Biochemist: A tryptophan sits on one strand of our target, an arrestin-like N-terminal domain-containing protein from a Planctomycetota bacterium, and a 65-residue minibinder lies against it.

The target sequence: MIPGITLTDGLTAFAPGDYLTGSISWSSSERPAWLELRLFWYTEGKGTQDIGVAIRERFTDPGHHGEKTFNLKAPSHPLSCSGRLVSIRWALELVSSDDQPVVKVDVVIAPGARETVLGHVE

The starting binder: SEEEEEEREEFQKRLAKHFMKQYRKRADKTSDVEEYTKELTILGDKFDEQLDGDPEAFEEILAEQ

Folding the sequences together gives this model.
């Protein structure tokens, strides 16, 4: 499978309440039973990684190839941030029923569409 | 020493777990994104300071939750 995620105007940074718009595309020799677009967050840093899926859009029996638009409202929390202890990241992910291949596009969801830096390092 | 490094690593893991717990707790109580951002910054700065602080003093704070 050849998956793709394209964001409108190439935008990858958003404020809470903004809309992430764009399209997904796929081409596969075998028909996947489903595709799922996920908007999710995860932590990096110290401790066990936390992960949460905020939005799921599933496409049942999508065919060998195609293209679908999406329009997802950016959640209000958690906010994208970078810290010495913990960083919070957001991403769009397109997953297929055969789990191969997966594509991921990193995004920022934070006030002013700018990631918050924790811990003032001078 | 290896023992001190392991203790500090374990302390930092507990800090991260506690930060995420507090962060989620405040998110549930706050509907204003600007207020939430300010709280996140304050909370993050507080916990980042503890990375270089006295683990024993902070562990007393953790035990009080």
């Amino acid at each position: 499978m050849i998956p793709g995620i394209t964001l409108t105007d190439g935008l990858t940074a958003f404020a809470p309440g903004d809309y992430l718009t764009g399209s997904i595309s796929w081409s596969s020799s075998e028909r996947p039973a489903w595709l799922e677009l996920r908007l999710f967050w995860y932590t990096e840093g110290k401790g066990t990684q936390d992960i949460g899926v905020a939005i799921r859009e599933r496409f049942t029996d999508p065919g060998h190839h195609g293209e679908k638009t999406f329009n997802l409202k950016a959640p209000s929390h958690p906010l994208s941030c970078s810290g010495r202890l913990v960083s919070i990241r957001w991403a769009l992910e397109l997953v297929s029923s055969d789990d191969q291949p997966v594509v991921k596009v990193d995004v920022v969801i934070a006030p002013g569409a700018r990631e918050t830096v924790l811990g003032h390092v001078e | 020493s290896e023992e001190e490094e392991e203790e500090r690593e374990e302390f930092q893991k507990r800090l991260a777990k506690h930060f995420m717990k507090q962060y989620r707790k405040r998110a549930d109580k706050t509907s204003d994104v600007e207020e939430y951002t300010k709280e996140l910054t304050i909370l993050g700065d507080k916990f980042d300071e503890q990375l270089d602080g006295d683990p024993e003093a902070f562990e007393e704070i953790l035990a009080e939750q």

How do they meet?

Structural biologist: All structures and effects here come from computation, with nothing measured at the bench. The binder's first helix lays R24 against that tryptophan, the target's W41, and M20 against the target's T43 and I88. Its second helix reaches target loops at L79, R84 and L85. Each mutant alters the binder and is compared with the running best, initially the starting design.

Biochemist: What does D45→E do, in the second helix?

Structural biologist: Predicted binding is essentially unchanged. The aspartate hydrogen-bonds to the backbone of the target's G119, while the longer glutamate only grazes it, so that bond seems to count for little. The starting design stays.

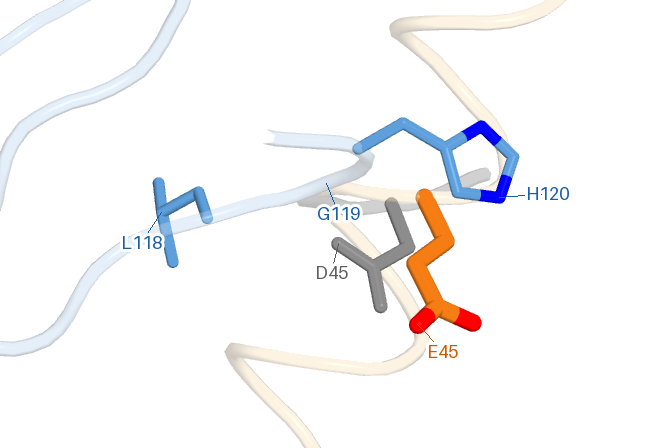
D45→E near target L118, G119 and H120, with the old side chain gray, the new one orange and target residues blue. Only one of the repeated predictions is pictured each time, with dashes for its possible hydrogen bonds; some don't hold up in repeat predictions, and the text doesn't count them.

Biochemist: And Q12→H + D52→Y, one in each helix?

Structural biologist: The calculation has no real preference, so neither is kept. Histidine rests against the target's K46 as glutamine does. Tyrosine gives up the aspartate's salt bridge to the target's R84, with no net cost evident in this pair.

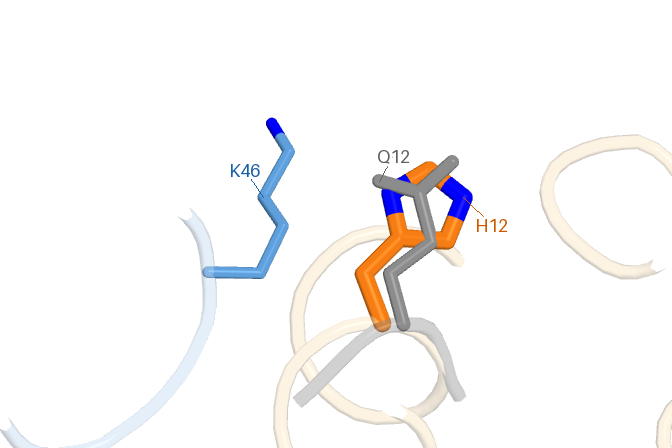
Q12→H beside the target's K46.

Biochemist: How about L15→M + R24→L, both in the first helix?

Structural biologist: Predicted affinity holds level, and the starting design remains. Methionine takes over leucine's contact with the target's L85. L24 still leans on the target's W41 and also meets P78, suggesting that a hydrocarbon side chain can serve there without arginine's charge.

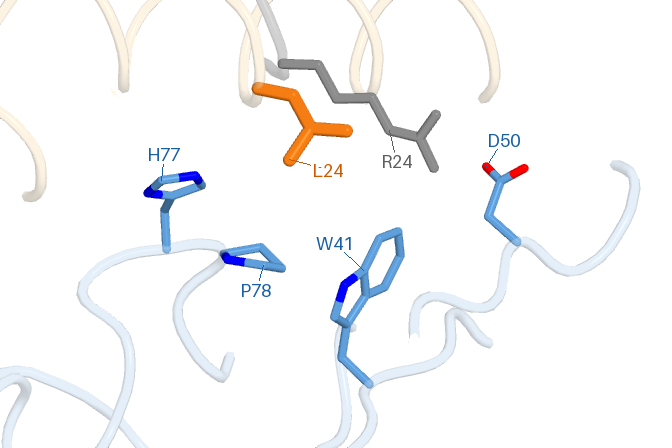
R24→L among target W41, D50, H77 and P78.

Biochemist: What happens with Y36→L, in the second helix?

Structural biologist: The modelled interaction gets stronger, making this the running best. Tyrosine touches the target's H77 and L79, whereas leucine keeps only L79. The first helix's contacts shift too: binder K17 gains a salt bridge to target D50, and A16 trades target L85 for T43 and Q49, although R24 leaves W41. Perhaps the smaller side chain lets the whole binder settle better.

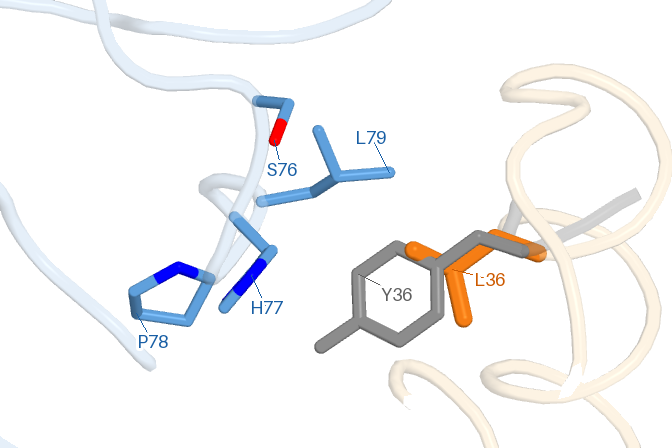
Y36→L beside target S76, H77, P78 and L79.

Biochemist: Back in the first helix, Q12→M?

Structural biologist: Predicted affinity decreases, and the mutation is dropped. Glutamine lies against the target's K46 and Q49; methionine keeps K46 but exchanges Q49 for L85. The salt bridge from binder K17 to target D50 also disappears. A nonpolar side chain may suit this polar spot less well.

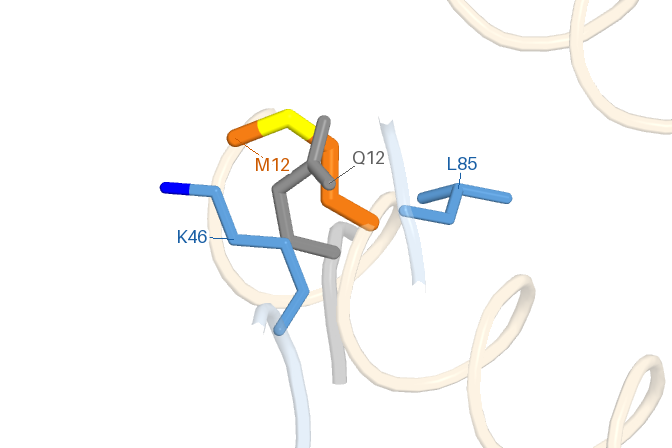
Q12→M with target K46 and L85, the old binder overlaid on the new pose.

Biochemist: What about E9→V + Y23→L, in the same helix?

Structural biologist: That pair is strongly disfavored by the calculation, which finds no reliable placement for the binder. In the running best, E9 only brushes the target's Q49, while Y23 contacts the target's P78 and hydrogen-bonds to the L79 backbone. Leucine cannot make that bond, but either mutation could be responsible.

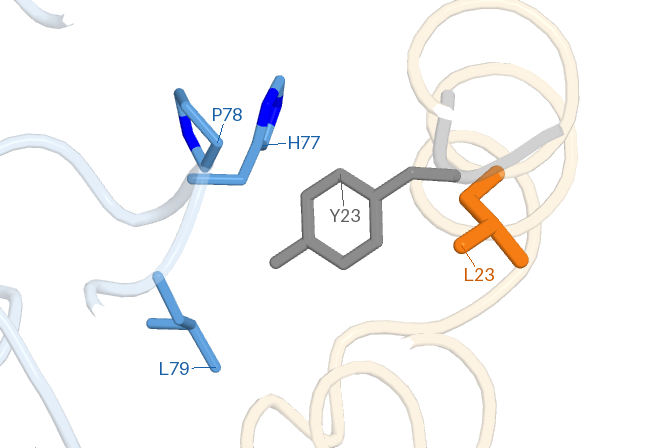
Y23→L overlaid on the earlier pose, near target H77, P78 and L79.

Biochemist: And L36→K + L40→I, a turn apart in the second helix?

Structural biologist: Predicted binding is far weaker, and the binder's position becomes uncertain. Beforehand, L36 sits against the target's L79, and L40 against its C81 and L118. Lysine brings a charge to a nonpolar patch, and isoleucine branches close to the backbone. Either might spoil the fit, and both are discarded.

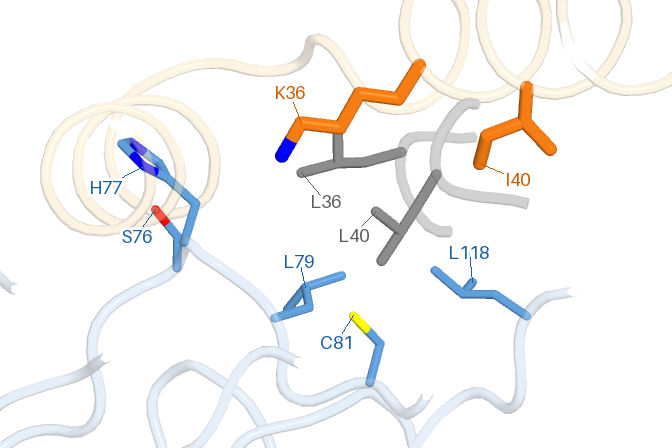
L36→K + L40→I overlaid on the earlier pose, near target S76, H77, L79, C81 and L118.

Biochemist: How does M20→L fare, in the first helix?

Structural biologist: The modelled interaction gets much weaker, with no trustworthy pose left. Methionine nestles among the target's W41, T43, D50, P78 and I88. Its slender, flexible chain probably fits between them in a way that the shorter, forked leucine cannot. M20 stays.

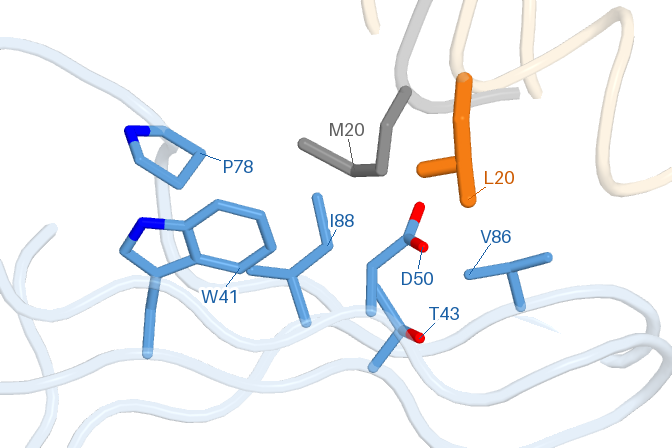
M20→L among target W41, T43, D50, P78, V86 and I88.

Biochemist: What of the neighbors Q12→E + K13→N?

Structural biologist: Predicted affinity increases, and both go into the running best. Glutamate adds a salt bridge to the target's K46, which glutamine merely touches. K13 has a backbone hydrogen bond to target Q49; N13 instead lies against G47 and bonds to the T48 backbone. Binder R24 regains target W41, while K17 loses D50. Both new side chains appear to complement this lysine-bearing loop, though their shares cannot be separated.

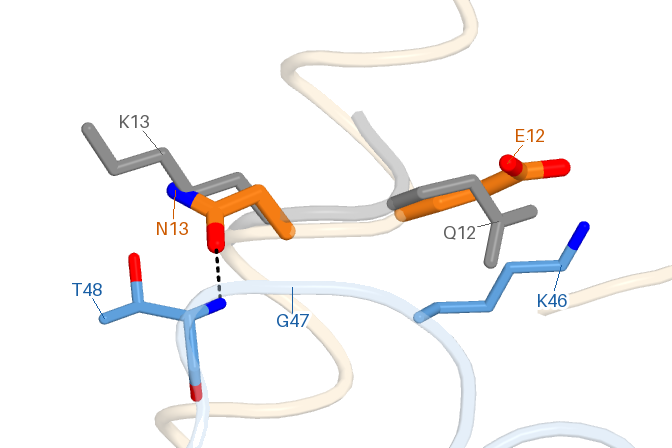
Q12→E + K13→N with target K46, G47 and T48, the old binder overlaid on the new pose.

Biochemist: Farther along that helix, K17→D + A27→G?

Structural biologist: The pair is favored by the calculation and becomes the running best. K17 has no lasting partner by now, whereas aspartate hydrogen-bonds to the backbone of target T48. Glycine nearly gives up alanine's contact with target H77, but binder Y23 now meets H77 and makes a backbone hydrogen bond with it, as binder S31 does with target S76. Removing the methyl may let that loop approach, though the gain could come from either mutation.

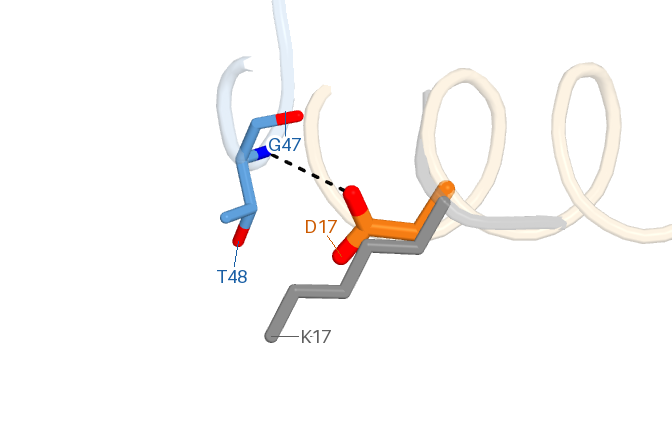
K17→D beside target G47 and T48.

Biochemist: In the second helix, L40→F + D48→H?

Structural biologist: Predicted affinity decreases sharply, and no convincing complex emerges. In the running best, L40 fits against the target's C81 and L118, while D48 only skims its R84, L118 and G119. A phenyl ring may be too bulky at 40, but the histidine could also contribute. Neither is kept.

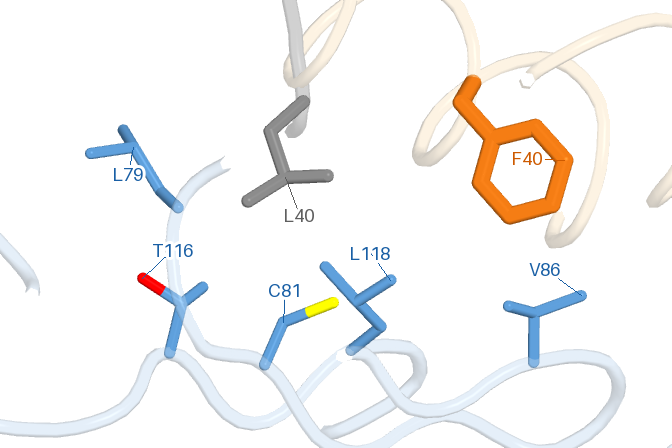
L40→F overlaid on the earlier pose, near target L79, C81, V86, T116 and L118.

Biochemist: And L40→V by itself?

Structural biologist: Predicted binding is much weaker, so leucine stays. Valine keeps the target's L118 but no longer reaches C81. The backbone hydrogen bonds from binder Y23 to target H77 and from binder S31 to target S76 go as well. This isolates position 40, and suggests that leucine's reach helps seat the binder more widely.

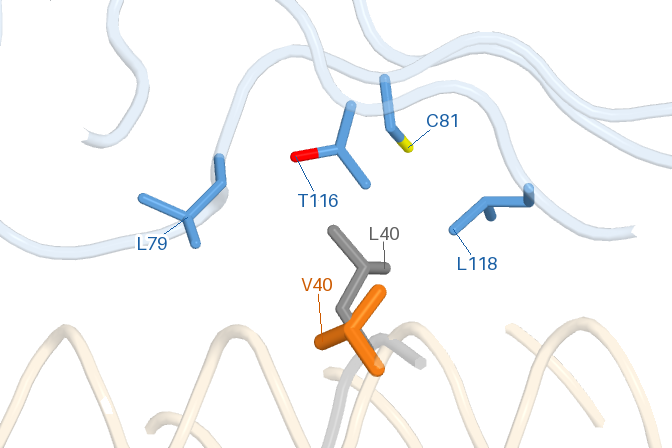
L40→V among target L79, C81, T116 and L118.

Biochemist: What comes of E5→R + T41→K, one per helix?

Structural biologist: The modelled interaction is about as strong as before, and the running best stands. Binder position 5 has no regular partner with either side chain. Lysine at 41 reaches the target's T116, which threonine does not, while binder Y23 loses its backbone bond to target H77. The gains and losses may cancel.

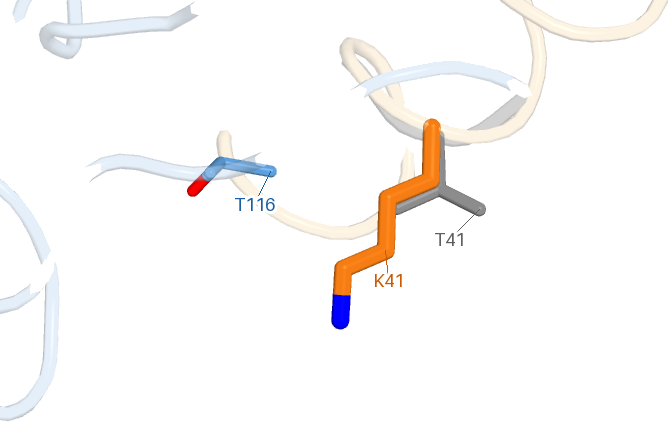
T41→K beside the target's T116.

Biochemist: How about Y23→V alone, in the first helix?

Structural biologist: Predicted affinity hardly moves, so tyrosine is retained. It lies against the target's H77, P78 and I88, with hydrogen bonds involving the backbone at H77 and L79; valine just grazes P78 and I88. Binder R24 gains a bond to the backbone of target I51, but the contacts don't really explain this tolerance. It cautions against blaming the E9→V + Y23→L result simply on losing tyrosine.

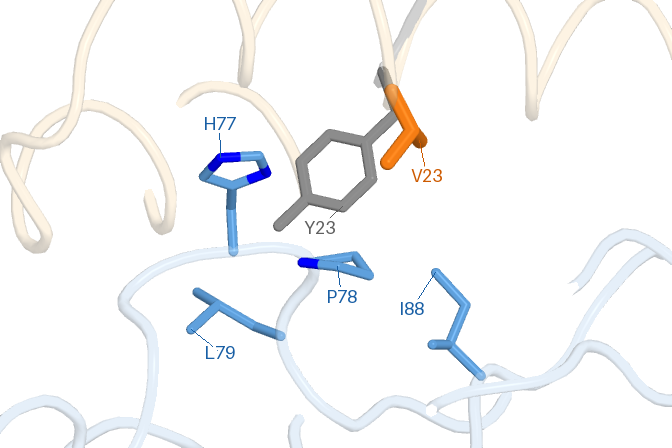
Y23→V among target H77, P78, L79 and I88.

Biochemist: And T37→M + L40→I, in the second helix?

Structural biologist: The modelled interaction gets far weaker, and both are set aside. Methionine extends threonine's contact with the target's P111 to L79 and T116. Isoleucine, however, keeps target L118 and loses C81, and the backbone bonds to target H77 and S76 vanish. The resemblance to L40→V points toward position 40, without clearing the methionine.

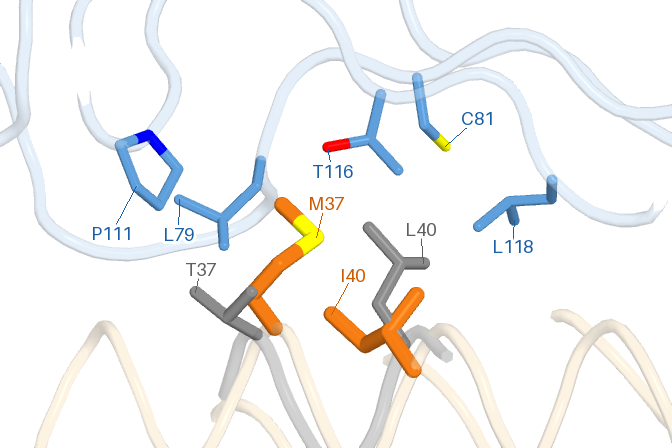
T37→M + L40→I among target L79, C81, P111, T116 and L118.

Biochemist: What does Y23→R + L36→A do, across the two helices?

Structural biologist: It is heavily disfavored by the calculation, and the binder adopts a different pose. Y23 and L36 both touch the target's loop around H77, whereas neither arginine nor alanine holds a lasting contact. Adding charge while removing nonpolar bulk may undo that patch, but the two effects are entangled. Neither is carried forward.

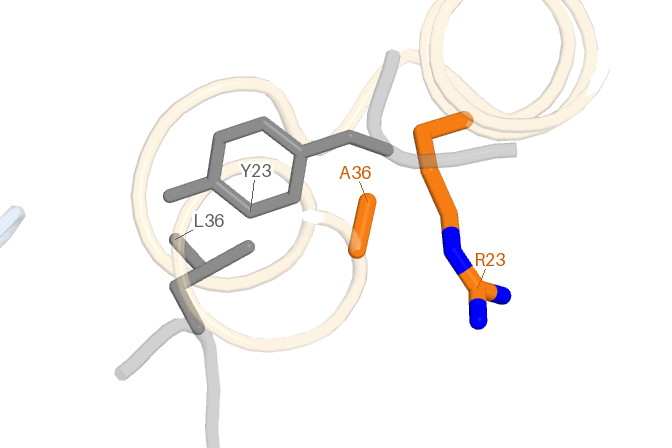
Y23→R + L36→A, the old binder overlaid on the new pose.

Biochemist: In the loop between the helices, S31→N?

Structural biologist: Predicted binding stays much the same, and serine remains. Both residues make a backbone hydrogen bond with the target's S76, which probably explains why this side-chain exchange matters so little.

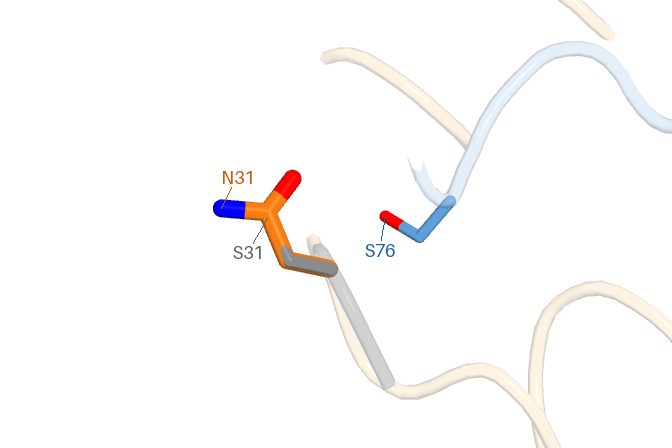
S31→N beside the target's S76.

Biochemist: And M20→L on the present running best?

Structural biologist: Predicted affinity again decreases steeply, so methionine stays. This time there is a pose to inspect: leucine keeps the target's T43, V86 and I88 but loses W41. A new salt bridge from binder E9 to target K46 does not make up the difference. Reaching the tryptophan looks like an important part of methionine's role.

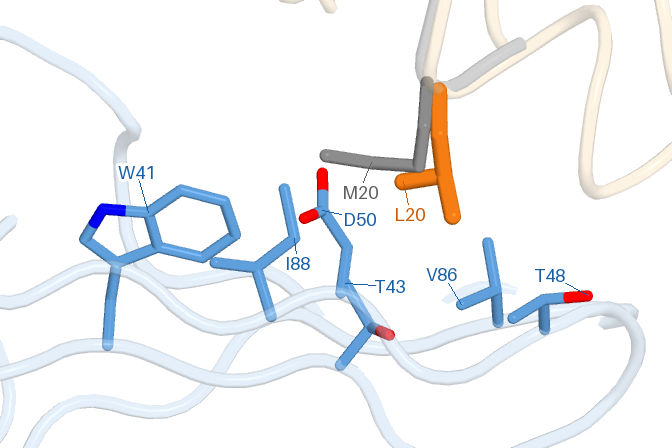
M20→L among target W41, T43, T48, D50, V86 and I88.

Biochemist: What about S31→V + L40→Y, in the loop and second helix?

Structural biologist: Predicted binding is far weaker, with no dependable pose. The running best has S31's backbone bond to target S76, and L40 against target C81 and L118. Tyrosine may crowd that space, as phenylalanine might, although valine could also disturb the binder's loop. Both are rejected.

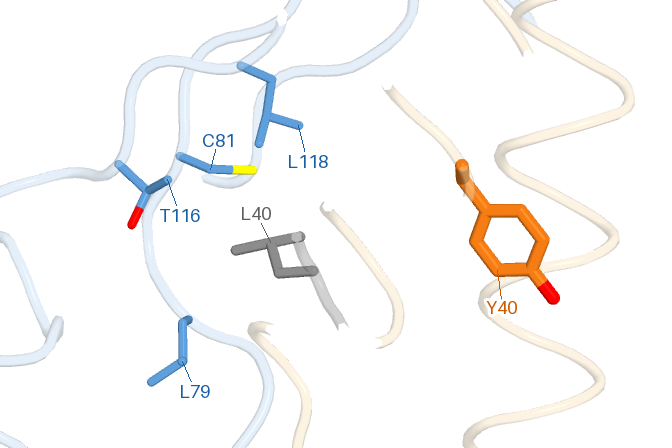
L40→Y overlaid on the earlier pose, near target L79, C81, T116 and L118.

Biochemist: Which design comes out best overall?

Structural biologist: The one carrying Q12→E + K13→N + K17→D + A27→G + Y36→L. Its predicted binding is far stronger than the starting design's, and its interface is modelled with confidence.

Its sequence: SEEEEEEREEFENRLADHFMKQYRKRGDKTSDVEELTKELTILGDKFDEQLDGDPEAFEEILAEQ

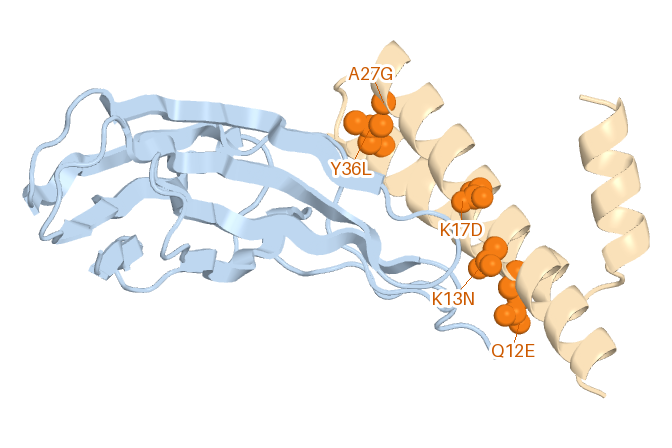
The whole final complex, with the target pale blue, the binder pale orange and side chains that differ from the start as orange spheres.

Biochemist: So what does this target want from a binder?

Structural biologist: The predictions favor a closely fitted nonpolar center. Methionine at binder position 20 spans the target's W41, T43, V86 and I88, and leucine at 40 reaches its C81 and L118. At 36, beside the target's S76 and H77, leucine is preferred to tyrosine. Binder L15, F19 and L51 extend the nonpolar contact over the target's L85, V86 and L118. Y23 covers the target's H77 and P78, though valine is tolerated there.

Around that center, the calculation favors polar partners for the target's K46 to T48 loop: glutamate at 12 for the lysine, with asparagine at 13 and aspartate at 17 for the backbone. Glycine at 27 accompanies them, but these four are supported only as pairs. Binder R24 and D52 form salt bridges with target D50 and R84, yet both seem replaceable in the starting design.

The predictions argue against leucine at 20, methionine at 12 and valine at 40. More tentatively, since they come with other mutations, avoid isoleucine or aromatic rings at 40, lysine or alanine at 36, and leucine or arginine at 23. At 20 and 40, being hydrophobic appears insufficient: the side chain also needs the length and shape to fit.